Client: Which surface of the target does this binder cover?

Consultant: It covers a largely hydrophobic patch where a helix lies beside strands, bordered by loops carrying polar and charged side chains. The target is a HIT domain-containing protein from Bacillales, and the binder is an 84-residue minibinder.

Client: Here is the target sequence: MEANCLGCRLALQMEKVHVIYEDNYVSCILDHNPFNEGYALIIPKAHFLEVEDFDQDTAAAVMNASRLISRAIRTAYSPDGITICQNGGIFSELSHYHMHIVPRY

And here is the starting design: NEEKKARIRQLILLVGVLLEKAITDDPEERIRYRALAKYYALKLEELEKEAGEEEKSFNFRGDDVDEEEVEKLVEKFKKEEEEQ

Backbone model:
Amino acid sequence: MEANCLGCRLALQMEKVHVIYEDNYVSCILDHNPFNEGYALIIPKAHFLEVEDFDQDTAAAVMNASRLISRAIRTAYSPDGITICQNGGIFSELSHYHMHIVPRY
Amino acid sequence: NEEKKARIRQLILLVGVLLEKAITDDPEERIRYRALAKYYALKLEELEKEAGEEEKSFNFRGDDVDEEEVEKLVEKFKKEEEEQ
């Protein structure tokens, strides 16, 4: 855990966040950008910058959470599809890995 | 207001997640997650009415649970909230 990392603080719920799922490895929160209803973030609790940095347990937890959140989104919003994406390097808005789960219409 | 709308969005997804977790072979987990989903769906309904928002509907039907035990757990969750 890096105390000066916003992503760490979000994942550990040290900031005001809207949590929809949590396990030992990840927190899933509502994105603060309200454009797409059901837009969620999956954030590992350990400080990883890129997807290739994951240990095996974190990789499994992130993917399992993405499956769970995707099914929940389909139940709640019936989107036409779901985009799953991540931005790396200078295109990441946090210095901490996070996966976007975005319902599309 | 915007904070109330954000809480509504959270609860919608939270109920969805809990209903997915209730799809399980463990009968105690099934009842627990079904009850949690119902508890948060009631809170969601209350907020939707207060905000004048359209009601989101969920299917709580389940042949695989004792509805009386579900209701008992919902009441337990309400009491635990009050004690915090």
């Amino acid at each position: 855990m890096e105390a000066n990392c916003l992503g760490c603080r979000l994942a550990l719920q040290m900031e005001k966040v809207h949590v929809i799922y949590e396990d030992n490895y990840v927190s899933c929160i509502l994105d603060h950008n309200p454009f797409n209803e059901g837009y969620a973030l999956i954030i590992p609790k350990a400080h990883f910058l890129e997807v290739e940095d994951f240990d095996q347990d974190t990789a499994a937890a992130v993917m399992n959470a993405s499956r769970l959140i995707s099914r929940a989104i389909r139940t709640a919003y019936s989107p036409d599809g779901i985009t799953i994406c991540q931005n790396g390097g200078i295109f990441s808005e946090l210095s901490h890995y996070h996966m976007h789960i975005v319902p599309r219409y | 207001n915007e904070e109330k709308k954000a809480r509504i969005r959270q609860l919608i997804l939270l109920v969805g997640v809990l209903l997915e977790k209730a799809i399980t072979d463990d009968p105690e987990e099934r009842i627990r997650y079904r009850a949690l989903a119902k508890y948060y769906a009631l809170k969601l309904e209350e907020l939707e009415k207060e905000a004048g928002e359209e009601e989101k509907s969920f299917n709580f039907r389940g042949d695989d649970v004792d509805e009386e035990e579900v209701e008992k757990l919902v009441e337990k969750f309400k009491k635990e909230e009050e004690e915090q």

How do they fit together?

Consultant: All structures and binding outcomes here are computed, not measured. The binder's first helix makes most of the contacts. Its L13 sits among target I20, G38, I73 and Y77, flanked by binder I12, L14 and V17. Toward one end, binder Q10 hydrogen bonds to the backbone of target V19; toward the other, binder E20 hydrogen bonds to target T75. A binder loop adds K56 and F58 against target A76. Each step mutates the best design so far, the incumbent, and is judged against it.

Client: Could L13M with L42N cost the binder some of its grip?

Consultant: No, the predicted grip tightens, and both mutations are kept. M13 retains leucine's partners and adds target L30 and A72, while binder R9 leaves L30. N42, in the second helix, has no lasting contact, just as before. Flexible methionine may fit the hydrophobic pocket better, though the two mutations are not tested separately.

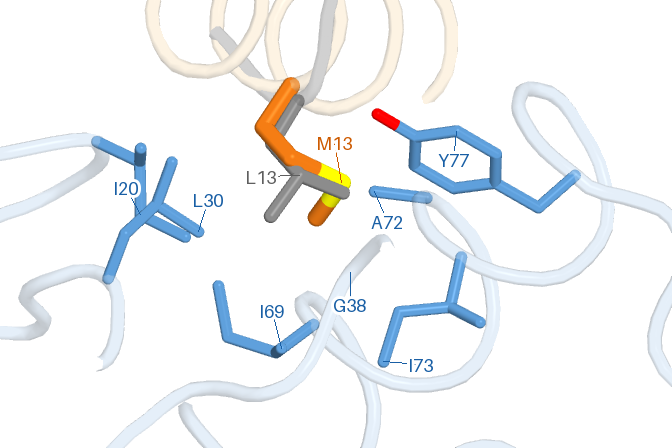
L13M among target I20, L30, A72, I73 and Y77, with the old side chain gray, the new one orange and target residues blue. Only one of the repeated predictions is pictured each time, with dashes for its possible hydrogen bonds; the discussion ignores those that don't recur across predictions.

Client: How does Q10S with M13H stack up against the incumbent?

Consultant: Far behind it in predicted binding. The variant has no reliable placement, so its contacts are unknown. Serine may be too short for glutamine's bond to target V19, and histidine brings a polar ring to the pocket at target I20 and I73. Either could be costly.

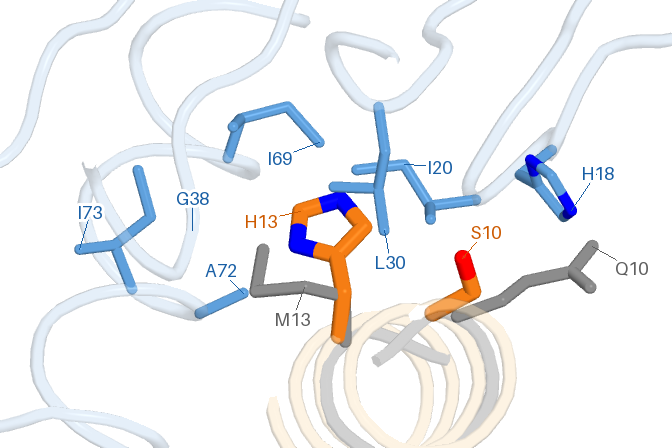
M13H and Q10S laid onto the earlier pose, near target H18, I20, L30 and I73.

Client: Would A6M be preferred over the incumbent for engaging the target?

Consultant: Yes, it is predicted to bind better and becomes the incumbent. Alanine at this first-helix position touches only target H18; methionine also reaches L30 and P34, probably burying more nonpolar surface. Meanwhile binder R9 gains a salt bridge with target E37, and binder M13 gives up target L30.

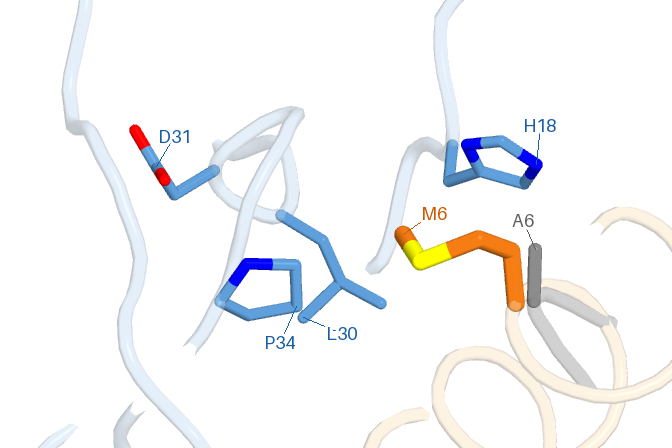
A6M beside target H18, L30, D31 and P34.

Client: In your opinion, does R7N with R9Y push affinity up or down?

Consultant: Down, and sharply, in the prediction. N7 hydrogen bonds to target H18, which arginine only grazes. Y9 still rests on target E37 but cannot form the salt bridge, and binder M6 loses target H18 and L30. Those losses may outweigh the new contacts.

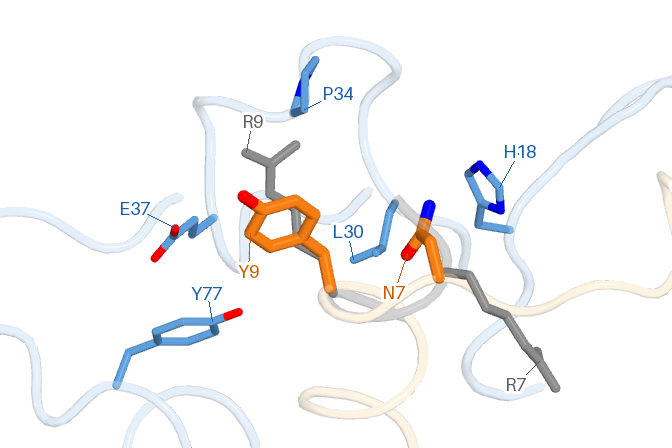
R9Y and R7N near target H18, P34 and E37.

Client: Give a verdict on E55P: tighter, looser or the same?

Consultant: About the same, as modelled, so the incumbent stays. Neither residue at this loop position holds on to the target. A salt bridge appears between binder E20 and target R71, without evident benefit.

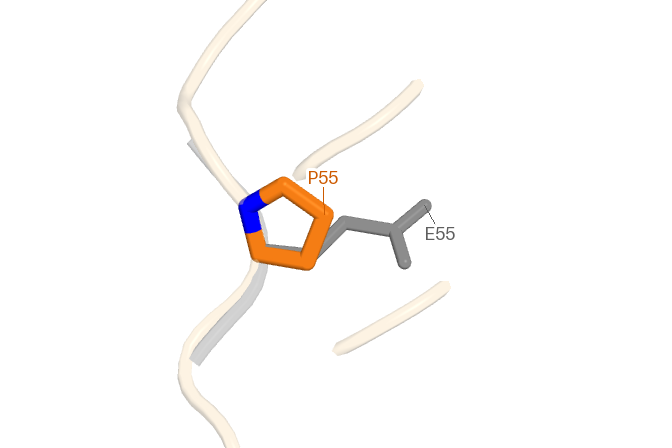
E55P, with no target residue close enough to draw.

Client: Could E3D with M13F weaken the binder's hold?

Consultant: Yes, the predicted hold loosens greatly. D3 keeps the salt bridge to target K16 but drops a hydrogen bond to H18. F13 adds target L30, G38 and A40, yet both it and binder V17 lose target A72. A rigid ring may disturb how the helix sits, although both mutations could contribute.

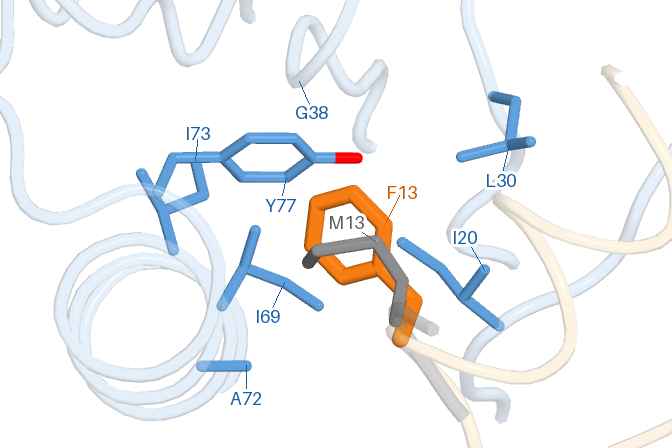
M13F among target I20, L30, G38, A72 and Y77.

Client: How does E20K with F58W compare with the incumbent?

Consultant: Far behind it in computed binding, and in a different pose. Binder E20 lies against target L68 and R71 and bonds to T75, whereas K20 meets A76 and Y77. In the loop, W58 leaves target T75 and A76 and only brushes I20 and Y21. A positive charge near target R71 or the larger ring might upset the original arrangement.

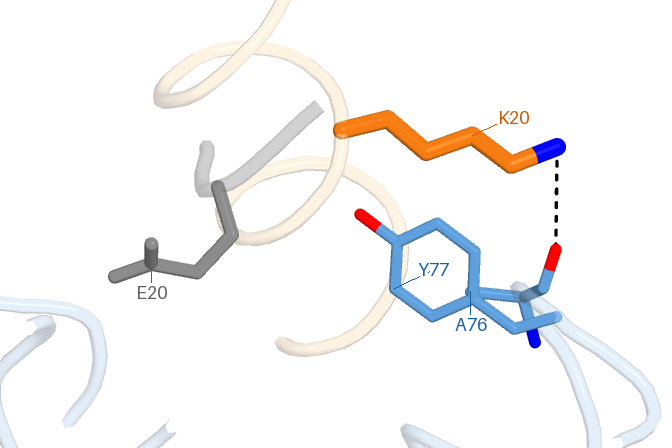
E20K near target A76 and Y77, with the old binder laid onto the new pose.

Client: Would E3F be preferred over the incumbent?

Consultant: No, neither is predicted to bind better, so E3 stays. Phenylalanine gives up the salt bridge to target K16 and the hydrogen bond to H18, and finds no stable replacement. These links at the start of the helix seem to contribute little, perhaps because water competes for them.

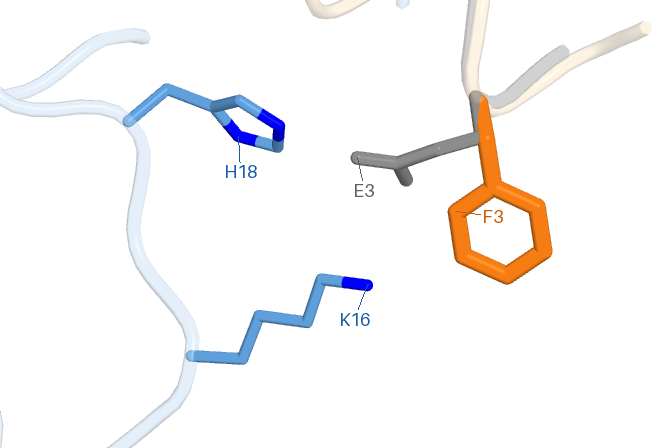
E3F near target K16 and H18.

Client: Which way does I12G with F58W move affinity?

Consultant: Down, by prediction. G12 loses isoleucine's packing against target Y77, while W58 keeps the loop's contacts with target T75 and A76. The hydrogen bonds from binder E20 and K56 also go. Glycine removes a hydrophobic side chain and tends to destabilize helices, a plausible cause, but tryptophan may share the blame.

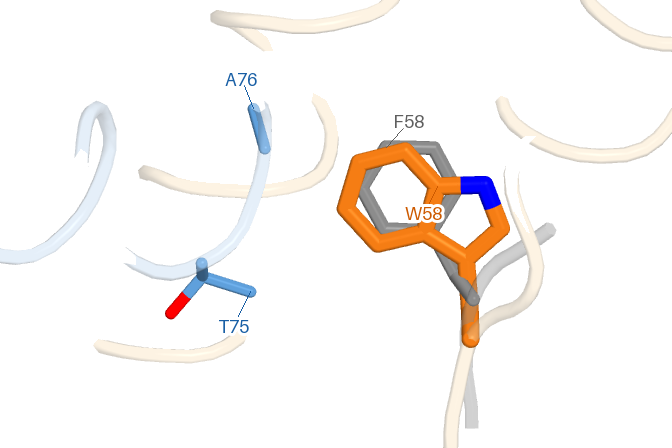
F58W beside target T75 and A76.

Client: Your verdict on M13W: tighter, looser or the same?

Consultant: Much looser, as modelled. Tryptophan keeps methionine's partners and adds target L30, G38, A40 and I69, while binder R9 loses its salt bridge to target E37. Touching more residues need not mean fitting better: the ring is probably too bulky or rigid for this pocket.

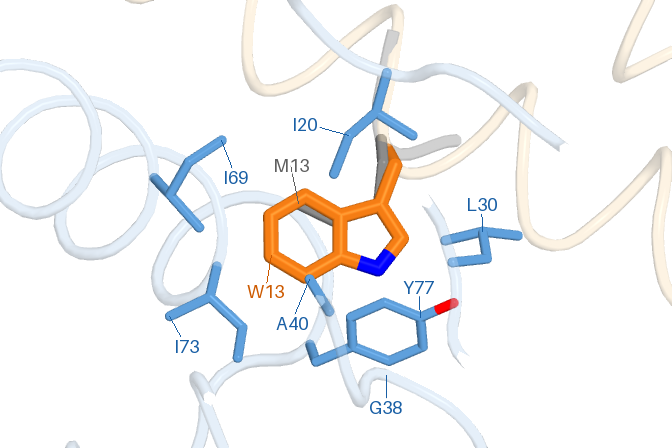
M13W among target I20, L30, A40, I69, I73 and Y77.

Client: Could M6S with Q10S cost the binder some grip?

Consultant: Yes, a great deal of its predicted grip. S6 hydrogen bonds to target H18 but abandons L30 and P34. S10 still touches target H18 but loses the bond to V19's backbone, and binder R9 loses its salt bridge. The serines appear too short to cover this side of the site.

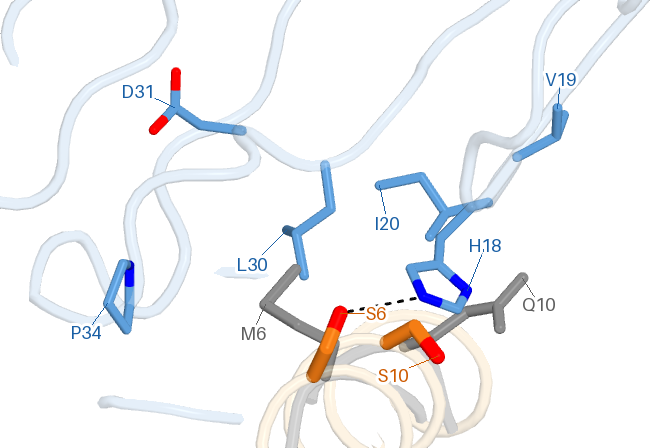
Q10S and M6S near target H18, V19, L30 and P34.

Client: How does G16A with E20W stack up against the incumbent?

Consultant: Ahead of it in predicted binding, so both carry forward. A16 settles against target A72 and T75, where glycine only skims A72. W20 gives up target L68, keeps the contact with R71 and a hydrogen bond to T75, and adds one to R71's backbone. Alanine may fill a gap and steady the helix, and tryptophan offers arginine a broad face, but their shares are unresolved.

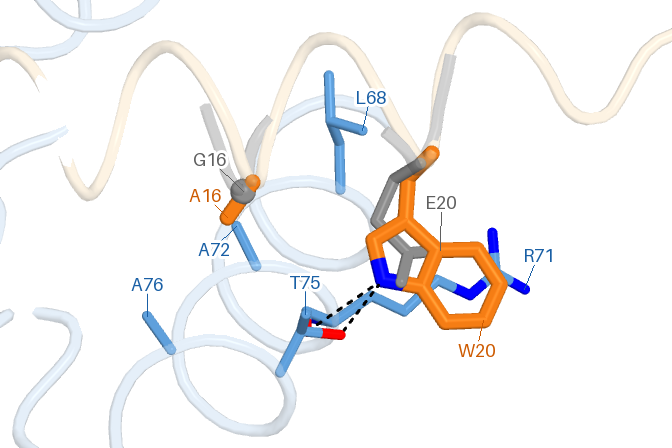
E20W and G16A beside target L68, R71, A72 and T75.

Client: Would F60L be favored for engaging the target?

Consultant: No, the two are expected to bind about equally, and F60 stays. Leucine loses this loop position's contact with target T75, which suggests that the contact is dispensable.

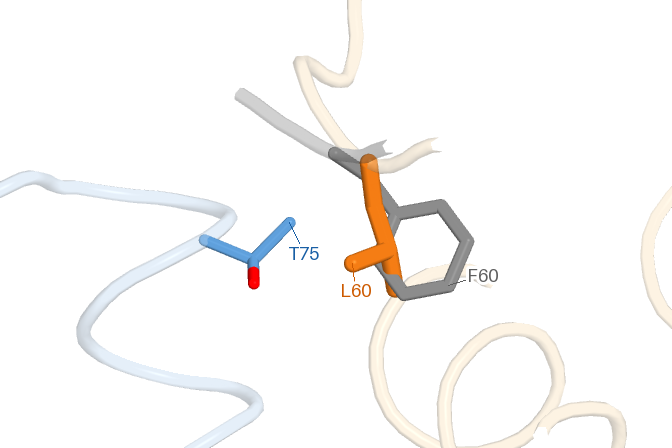
F60L near target T75.

Client: Do you expect W20E with K21M to push affinity up or down?

Consultant: Far down, in the prediction. No dependable pose emerges to show what replaces W20's bonds to target R71 and T75, or K21's packing against target Y21 and L68. Earlier incumbents dock with glutamate at binder position 20, so its return may not be the whole explanation.

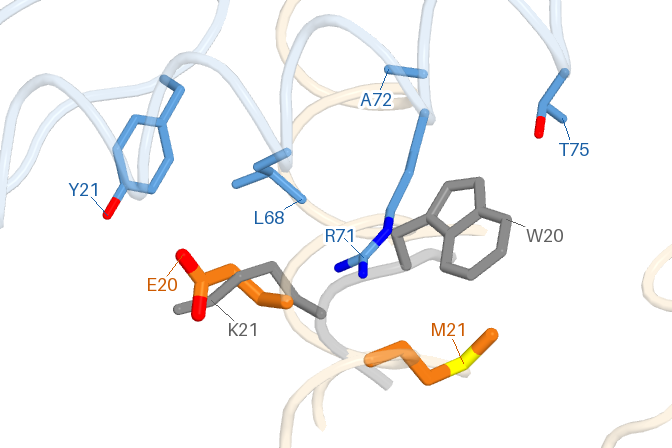
W20E and K21M laid onto the earlier pose, near target Y21, L68, R71 and T75.

Client: What is the verdict on R9K?

Consultant: About the same predicted binding, so R9 stays. Lysine loses the salt bridge to target E37 and makes only glancing contacts. That bridge therefore seems optional, and its loss alone is unlikely to explain the earlier large drops.

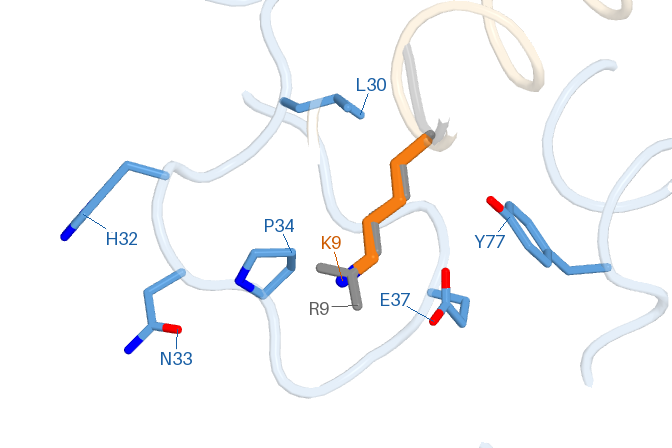
R9K near target L30, P34, E37 and Y77.

Client: Could M6L with W20S loosen the binder's grip?

Consultant: Yes, the modelled grip loosens. L6 touches target H18 and P34, where methionine touches H18 and L30. S20 hydrogen bonds to target R71 but loses the packing there and the bond to T75. Thinner coverage at either end of the patch could be responsible.

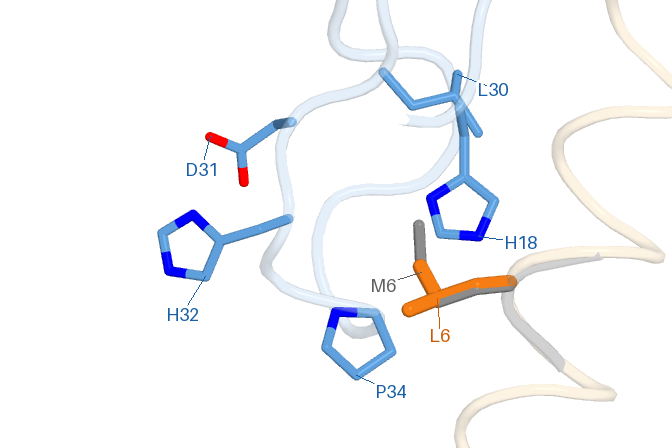
M6L beside target H18, L30 and P34.

Client: Where does E54P with S57K stand against the incumbent?

Consultant: Roughly level in predicted binding, and neither is kept. These loop positions make no sustained contact with the target before or after, which fits the lack of change.

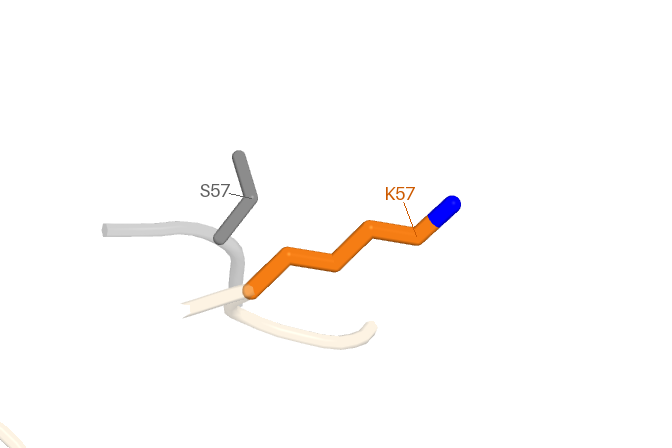
S57K, with no target residue near enough to draw.

Client: Would A16L with V17T be preferred over the incumbent?

Consultant: No, the incumbent is predicted to bind far better. The variant cannot be placed with any certainty. Leucine may crowd the space alanine occupies against target A72 and T75, while threonine puts a hydroxyl where valine meets target Y21 and L68.

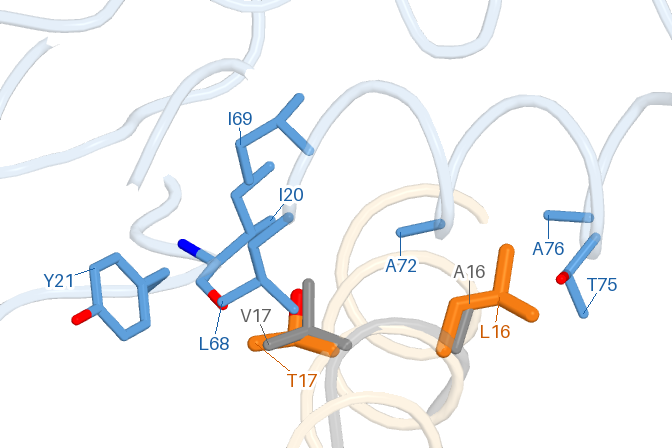
A16L and V17T laid onto the earlier pose, near target Y21, L68, A72 and T75.

Client: Does Y39M move affinity up or down, in your view?

Consultant: Steeply down, as computed. Neither side chain at this second-helix position steadily touches the target. Elsewhere, binder K56 loses its hold on target A76, while binder R7, F60 and R61 pick up target H18, Y21 and E22, respectively. The contacts do not readily explain so large a drop; tyrosine may support the binder's own fold.

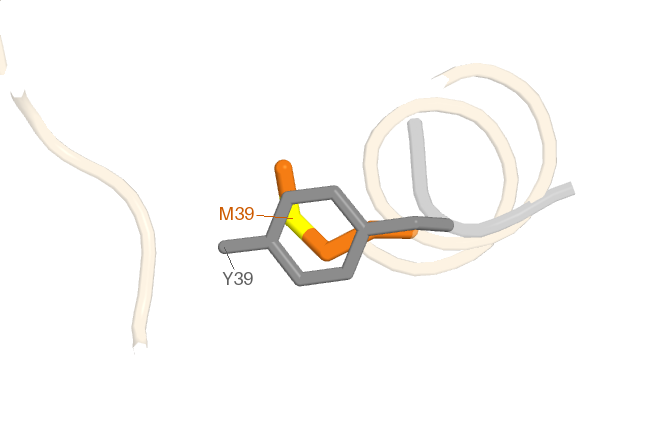
Y39M, with no target residue within drawing range.

Client: Which design comes out best overall?

Consultant: The one carrying A6M, L13M, G16A, E20W and L42N. It is predicted to bind far better than the start, and its interface is modelled with confidence. Its sequence is: NEEKKMRIRQLIMLVAVLLWKAITDDPEERIRYRALAKYYANKLEELEKEAGEEEKSFNFRGDDVDEEEVEKLVEKFKKEEEEQ

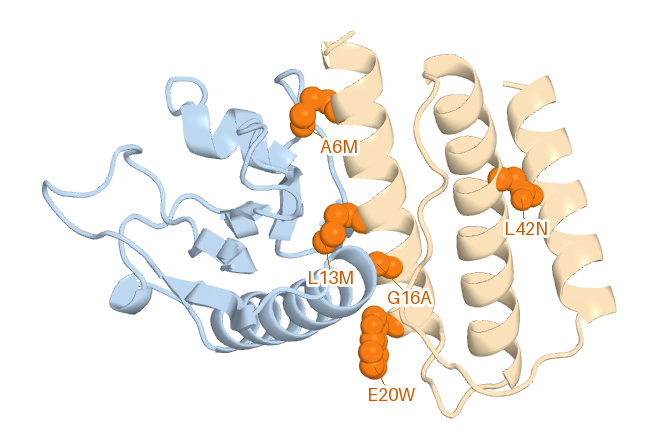
The whole final complex, with the target pale blue, the binder pale orange and the side chains that differ from the start as orange spheres.

Client: What does this target want from a binder?

Consultant: The predictions favor a helix with a well-fitted hydrophobic face. At its center, binder position 13 suits a flexible nonpolar side chain, here methionine, against target I20, A72, I73 and Y77. Methionine at binder position 6 extends the coverage over target H18 and L30. Small alanine at 16 and broad tryptophan at 20 are favored as a pair against target R71, A72 and T75.

They also favor keeping binder Q10 for its bond to the target backbone, and I12, V17 and K21 for packing, though that evidence comes from paired mutations. Binder Y39 appears to matter despite having no steady target contact. The salt bridges from binder E3 and R9, and loop positions 54, 55, 57 and 60, look more forgiving.

The predictions argue against rings at binder position 13, most clearly tryptophan. Less directly, they argue against serine at 6, 10 or 20, glycine at 12, lysine at 20 combined with tryptophan at 58, and extra bulk at 16 combined with polarity at 17.